# Substitutions in a nanobody designed against a bacterial mRNA interferase

## The starting design

The target was an mRNA interferase from a candidate bacterial phylum, and the binder was a 112-residue nanobody. All structures and binding effects were computed rather than measured.

Target sequence: MTSSQPRRGEVWLVHIPGERKQRPCVILSADWLNRFARDVMAVPITTVARGAFPTRVELPAGEGGLKEQSWVKCDQVTTIEEGHLGRAPLGQLSLEKLAEIESAVRKALDL

Starting nanobody: EVQLVESGGGLVQAGGSLRLSCVASGIISSNERLAWYRQPPGNERDWVATIVKGLTNYADSVKGRFTVSRDNAKNTLYLQMNSLEPEDTATYYCWDNEREIWGQGTLVTVSS

Backbone model:
């Protein structure tokens, strides 16, 4: 059974070509664009802590269906083909965390 | 092979409550993500809630009204649904993300 289209703010596992393990990413592209395009724009999530890094947004365990405290790597916005997403989202980020990510991406892009 | 079986659906008036159960036929680790999804008539399946390691995450449309929980001793996932609205009418499915298995669904109908 195929899932519905990815929606902005959802966390999905992604198989990145050349990597053995899937990793979580948050979908950042707009819902109208996701409905139109076969790709989504997303930002990877890591459990590797890295001090005070201005373009990383901390997520507590449980946020977005994540099992551990994690960080969104907002300097690494990337395009992901929908065929590389898992079958269903893990969960969804709160509006507050999504706003923090939006702000961090703007900073990373000097917008 | 683990199977998931939902129950507890039915007809309820708006403002009412129901509790759904999803029983697993085998042991499911607390480290596995269990989730509820729902499929409104004529629409695609939508995510409702996830629980993993006792941590919960909810779709905006159900926050404050629905509560997901599990009883590890009974291999059972629950969805407590309060303040039901006609828009909550759907077939509800449980899902194990790591095993990639769906239950067969239980129908919830909320009348106005």
């Amino acid at each position: 059974m195929t899932s519905s289209q990815p929606r902005r703010g959802e966390v999905w596992l992604v198989h990145i070509p050349g990597e053995r393990k899937q990793r979580p990413c948050v979908i950042l592209s707009a819902d109208w664009l996701n409905r139109f395009a076969r790709d989504v724009m997303a930002v990877p999530i890591t459990t590797v802590a890295r001090g005070a890094f201005p373009t990383r947004v901390e997520l507590p365990a449980g946020e977005g269906g994540l099992k551990e405290q994690s960080w969104v790597k907002c300097d690494q916005v990337t395009t992901i083909e929908e065929g590389h997403l898992g079958r269903a989202p893990l969960g969804q980020l709160s509006l507050e965390k999504l706003a923090e990510i939006e702000s961090a991406v703007r900073k990373a892009l000097d917008l | 092979e683990v199977q998931l079986v939902e129950s507890g659906g039915g007809l309820v008036q708006a403002g009412g409550s129901l509790r759904l159960s999803c029983v697993a036929s085998g042991i499911i680790s607390s480290n596995e993500r269990l989730a509820w999804y729902r499929q409104p008539p004529g629409n695609e399946r939508d995510w409702v809630a996830t629980i993993v390691k006792g941590l919960t995450n909810y779709a905006d449309s159900v926050k404050g009204r629905f509560t997901v929980s599990r009883d590890n001793a009974k291999n059972t996932l629950y969805l407590q649904m309060n303040s039901l609205e006609p828009e909550d009418t759907a077939t509800y499915y449980c899902w194990d993300n790591e095993r990639e298995i769906w239950g067969q669904g239980t129908l919830v109908t909320v009348s106005s």

Residues are numbered sequentially along each chain, not by an antibody scheme. The nanobody used all three CDR loops and its framework. CDR1 and CDR2 met the target loop from Ala61 to Lys67, while CDR3 reached target Lys67, Arg87 and Ala88. Framework residues Tyr37 and Trp47 lay along target residues 88 to 92, and framework Asp46 formed a salt bridge with target Arg7.

Each variant was built from, and compared with, the best design so far, called the current lead. In each substitution, the residue changed is the nanobody's.

## The CDR2 loop

The first variant combined K53Q and L55F. Lys53 had rested against target Lys67, and Leu55 against target Ala61 and Gly62. The pair was predicted to reduce binding. Phe55 kept the leucine's contacts, but Gln53 only grazed Lys67, and the binder's Asn31 and Asn57 lost packing. A looser fit along this target loop may have been responsible, though neither substitution could be blamed individually.

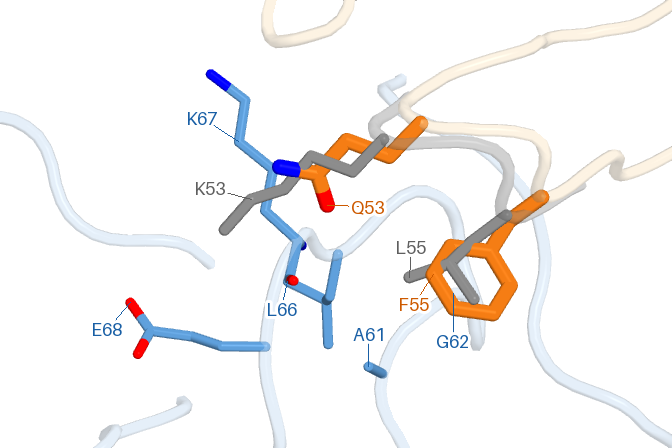
K53Q and L55F near target Ala61, Gly62 and Lys67, with old side chains gray, new ones orange and target residues blue. The close-ups each come from a single predicted structure, whose polar contacts are dashed; the description keeps to bonds found in a majority of the models.

K53M replaced the same lysine, beside target Lys67, with an uncharged side chain of similar length. Next to the current lead, this variant was predicted to bind worse. Met53 still touched Lys67, although binder Asn31 no longer packed there. The lysine's charge may have been useful near target Glu68.

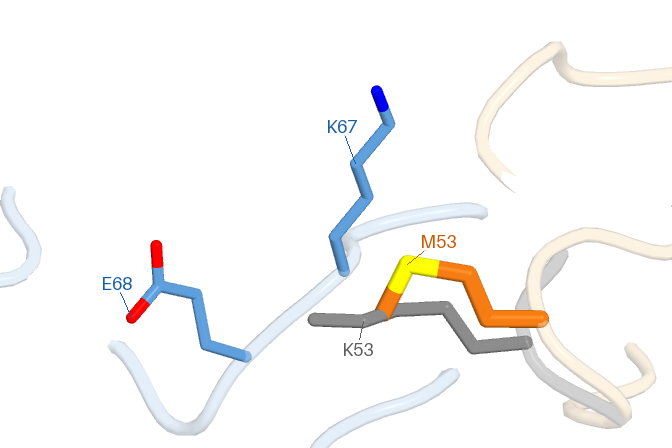
K53M beside target Lys67 and Glu68.

L55K and N57S changed the leucine covering target Ala61 and Gly62 and the asparagine that touched target Gly64 and hydrogen-bonded to the Gln92 backbone. With both in place, predicted binding fell sharply. Lys55 kept the packing, while Ser57 gave up both contacts for a hydrogen bond to the Gly62 backbone. A shorter reach at 57 or a charge on the small nonpolar patch at 55 could each have been costly.

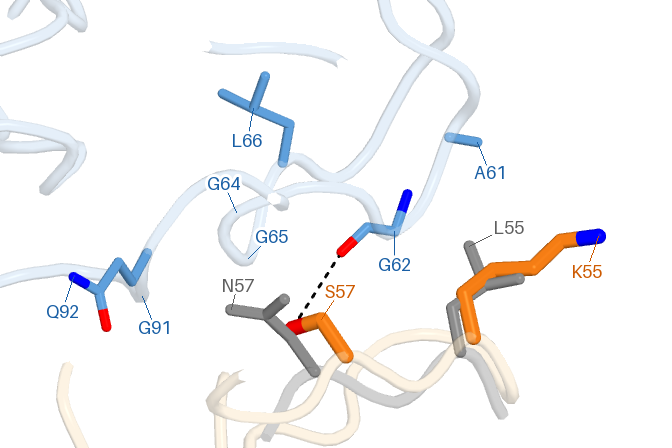
L55K and N57S near target Ala61, Gly62, Gly64 and Gln92.

## CDR3 and target Arg87

E100D shortened a glutamate that lay against target Arg87 without a salt bridge. It appeared to help binding in the model and was carried forward. Asp100 kept the packing and formed the salt bridge, probably because its shorter chain placed the carboxylate more favorably. Binder Trp47 and Trp102 gained contacts with target Pro89 and Ala88, respectively, while some packing on target Lys67 and Arg87 was lost.

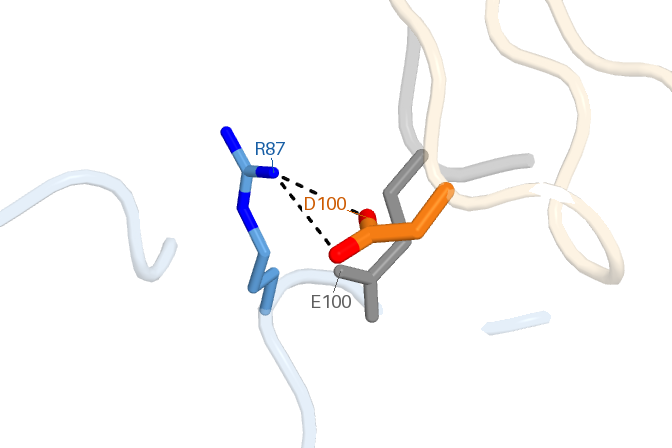
E100D beside target Arg87.

D100S removed the charge that now paired with target Arg87. The prediction was for reduced binding. Ser100 still touched the arginine, but the salt bridge disappeared, as did some binder packing on target Ala88 and Pro89. The charge pair had probably helped hold this side of the interface together.

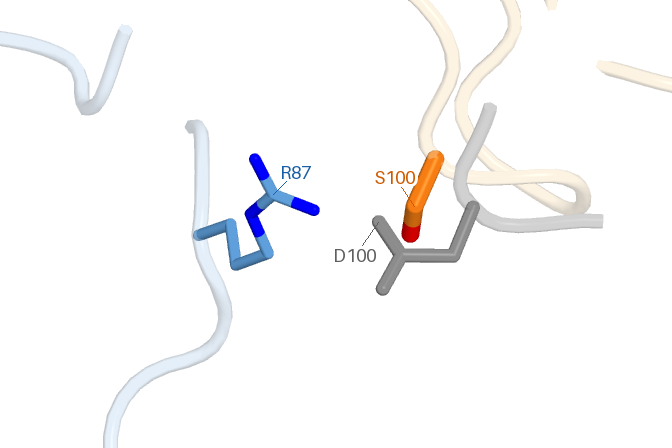
D100S beside target Arg87.

## Around target Gly65 and Leu90

R33L altered a CDR1 arginine that hydrogen-bonded to the target's Gly65 backbone and packed against Lys67 and Leu90, despite sharing a positive charge with Lys67. Relative to the current lead, predicted binding was far worse, and the complex could not be modelled reliably. Leucine relieves the charge repulsion but cannot make the hydrogen bond, which suggested that the arginine's contacts outweighed the repulsion.

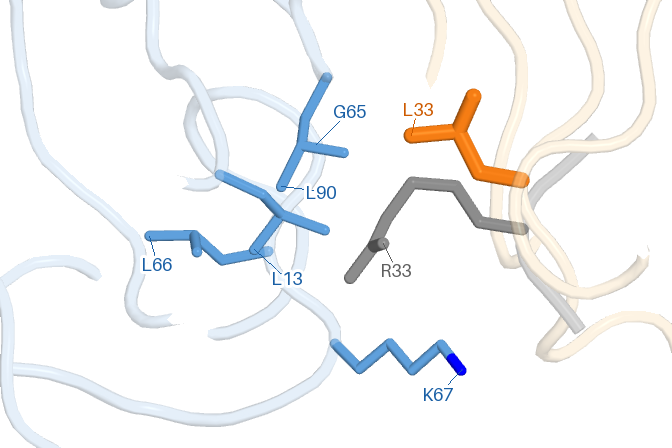
R33L among target Gly65, Lys67 and Leu90.

T50L replaced a CDR2 threonine that hydrogen-bonded to the target's Leu90 backbone. With leucine there, computed binding dropped steeply, and no dependable binding arrangement emerged. Leucine lacks the hydroxyl and is larger, so it may have both crowded the target backbone and left it without a partner.

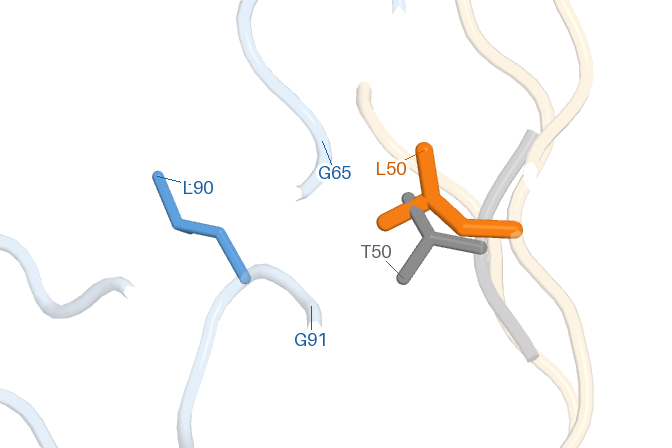
T50L near target Gly65, Leu90 and Gly91.

R33I was paired with D100E, changing the residue bonded to target Gly65 and restoring glutamate opposite target Arg87. The combination appeared very harmful to predicted binding, and the nanobody's placement was uncertain. Glutamate had supported a defined complex in the starting design, so isoleucine, with no polar tip, was the likelier cause.

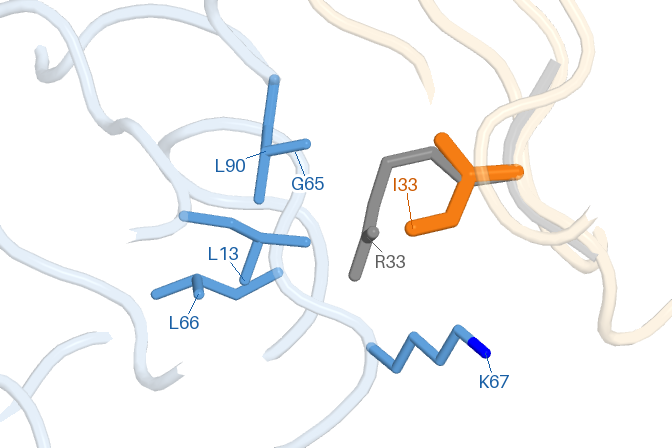
R33I near target Gly65, Lys67 and Leu90, superimposed on the current lead's pose.

R33E reversed the charge of the arginine next to target Lys67. It was predicted to reduce binding greatly and gave no trustworthy structure. Although an acid might attract Lys67, a carboxylate cannot donate a hydrogen bond to a backbone carbonyl, the arginine's probable role at Gly65.

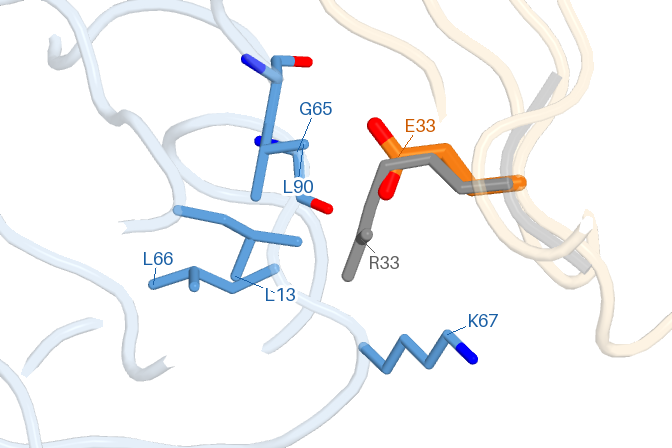
R33E near target Gly65, Lys67 and Leu90, overlaid on the current lead's pose.

R33K and D100I kept a positive charge near target Gly65 and removed the acid facing target Arg87. This variant was expected to bind far worse than the current lead, and its position on the target was unresolved. Isoleucine cannot form the salt bridge, and lysine lacks arginine's flat, branched tip. Their separate costs remained unknown.

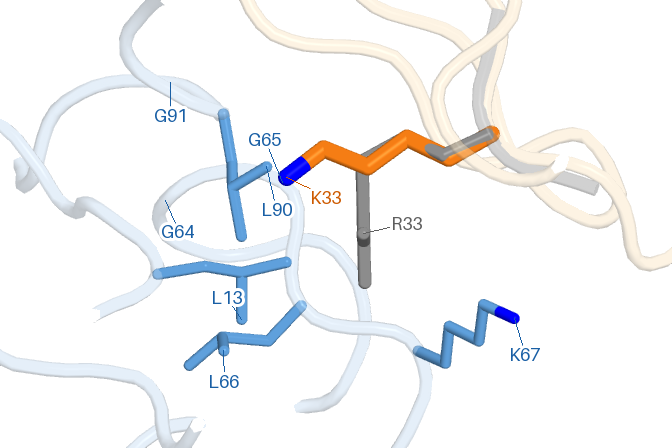
R33K near target Gly65, Lys67 and Leu90, placed on the current lead's pose.

## The CDR2 and CDR3 margins

L55Y and W95V enlarged the residue on target Ala61 and Gly62 and shrank the one touching target Ala88. With this pair, predicted binding rose, and the variant became the current lead. Tyr55 covered the same two residues, and Val95 made no persistent target contact. Binder Asn97 now packed on target Leu90, and Arg33 was no longer close to the charge of Lys67. A flat ring may suit the exposed alanine and glycine, and removing the tryptophan may have let CDR3 settle, but neither effect was isolated.

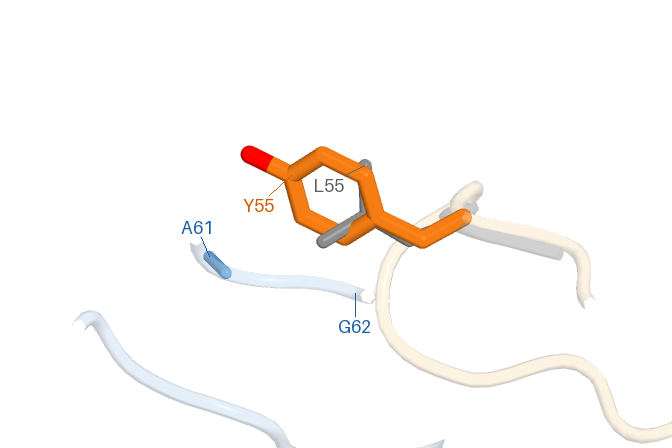
L55Y beside target Ala61 and Gly62.

N57T and E98D changed the asparagine contacting target Gly64 and Gln92 and the glutamate that packed and formed a salt bridge with target Lys67. They seemed to matter little to computed binding and were not retained. Thr57 lost its usual contacts and only brushed target Gly62 and Gly65, while Asp98 preserved the salt bridge. New packing, by binder Lys53 on Lys67 and Tyr93 on target Met1, may have offset the losses.

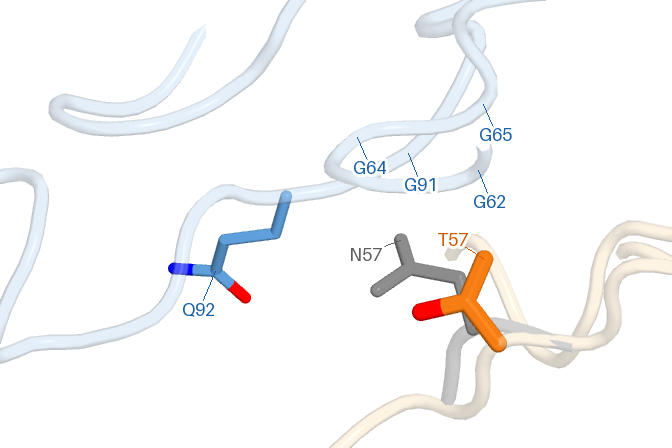
N57T near target Gly62, Gly64, Gly65 and Gln92.

## The surface around target Lys67 and Leu90

R33V put a small branched residue where arginine spanned target Gly65, Lys67 and Leu90. The calculation indicated a large reduction in binding. Val33 made only glancing contact with Gly65 and Lys67. The binder also lost the backbone hydrogen bond from Asn31 to Lys67 and the salt bridge from Asp46 to target Arg7, suggesting that the arginine helped position the whole nanobody.

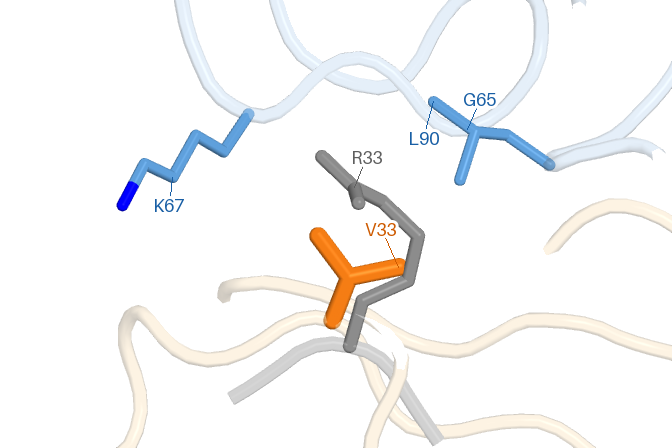
R33V near target Gly65, Lys67 and Leu90.

N97W enlarged the CDR3 asparagine that rested on target Leu90. Against the current lead, the variant was predicted to bind much worse. Trp97 packed on target Arg87, Ala88 and Leu90 and made a backbone hydrogen bond to Arg87, but binder Trp102 lost its hold on Arg87 and Ala88. The new ring probably competed for surface that was already well covered.

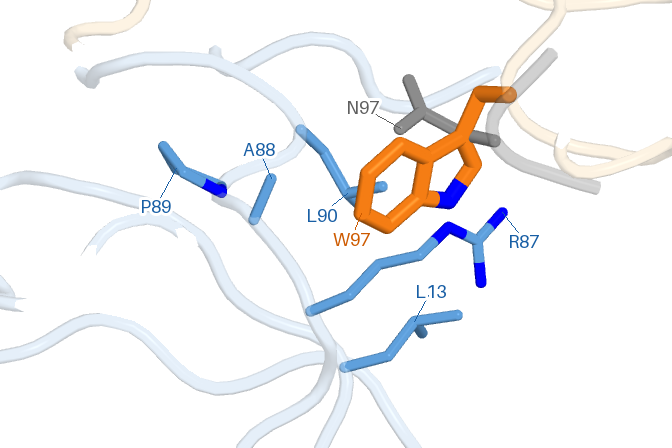
N97W among target Arg87, Ala88, Pro89 and Leu90.

V52F introduced a ring where a CDR2 valine touched target Lys67. With it in place, modelled binding fell substantially. Phe52 still packed on Lys67 and no other contact changed, so the contacts did not explain the result. Crowding was one possibility.

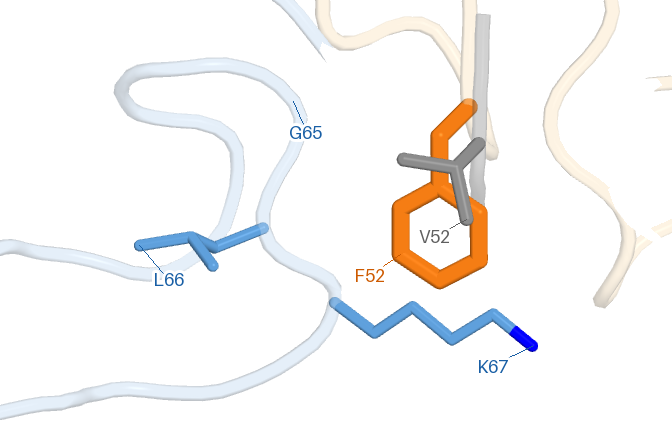
V52F beside target Gly65, Leu66 and Lys67.

V52L added a single carbon to the same residue against target Lys67. It appeared to hurt predicted binding, though less than phenylalanine had. Leu52 kept its contact, but binder Arg33 stopped packing on Lys67 and Asn57 on target Gly64. The trend with size suggested that this space best fitted a compact side chain.

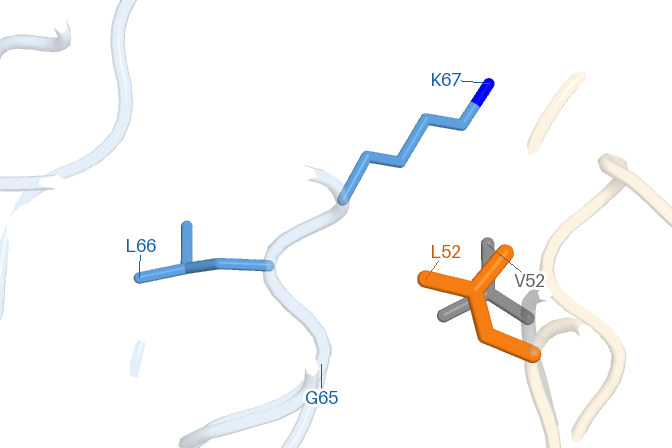
V52L beside target Gly65, Leu66 and Lys67.

K53D and N57L replaced a lysine that, in the current lead, formed a salt bridge with target Glu68, and the asparagine contacting target Gly64 and Gln92. The forecast was a severe loss of binding, with no credible model of the complex. Aspartate would be expected to repel Glu68. Leucine could not hydrogen-bond to Gln92, but that bond had also been lost in the neutral N57T/E98D variant, so charge reversal or leucine's bulk seemed more plausible causes.

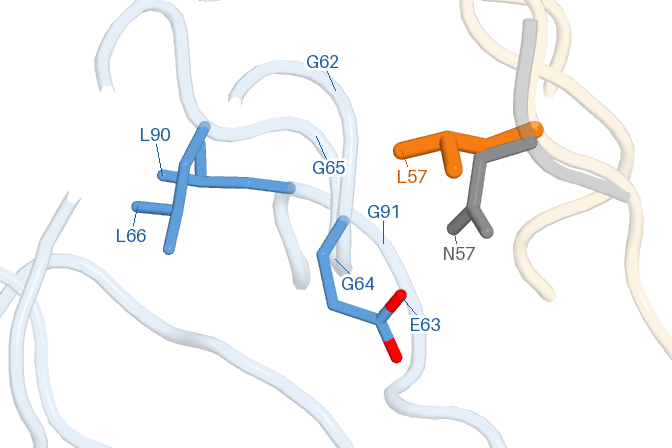
N57L near target Gly62, Gly64 and Gly65, superimposed on the current lead's pose.

R33Y placed a large side chain with a hydroxyl where arginine bonded to target Gly65 and packed on Lys67 and Leu90. Compared with the current lead, predicted binding was far weaker. Tyr33 packed on target Leu66, Lys67 and Leu90, but hydrogen-bonded to the backbone of Lys67 instead of Gly65. Filling the site was apparently insufficient without the arginine's particular geometry or charge.

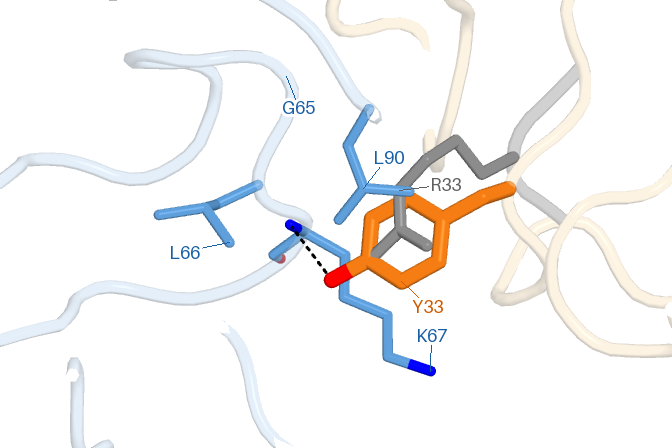
R33Y among target Gly65, Leu66, Lys67 and Leu90.

## The resulting interface

The best design carried L55Y, W95V and E100D. It was predicted to bind far better than the starting nanobody, and its interface was modelled with confidence.

Final nanobody: EVQLVESGGGLVQAGGSLRLSCVASGIISSNERLAWYRQPPGNERDWVATIVKGYTNYADSVKGRFTVSRDNAKNTLYLQMNSLEPEDTATYYCVDNERDIWGQGTLVTVSS

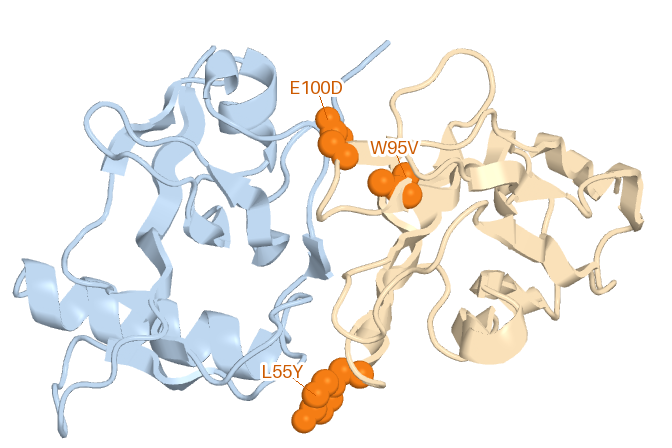
The final complex, with the target pale blue, the nanobody pale orange and side chains differing from the start shown as orange spheres.

The predictions favored a binder that hydrogen-bonded to the target's exposed backbone, through Arg33 to Gly65 and Thr50 to Leu90. Around these anchors, they favored complementary charges: binder Asp100 opposite target Arg87, an acid at 98 opposite Lys67, and Lys53 opposite Glu68. Compact Val52 and Asn97 suited the surface at target Lys67 and Leu90, and Tyr55 on target Ala61 and Gly62 was favored together with Val95. Position 57 tolerated asparagine or, alongside E98D, threonine. Framework residues Tyr37, Glu44, Arg45, Asp46, Trp47 and Trp102 also contacted the target, but were never varied.

The predictions argued against replacing Arg33, putting leucine at 50, removing the charge at 53 or 100, and adding bulk at 52 or 97, even where a larger side chain touched more of the target.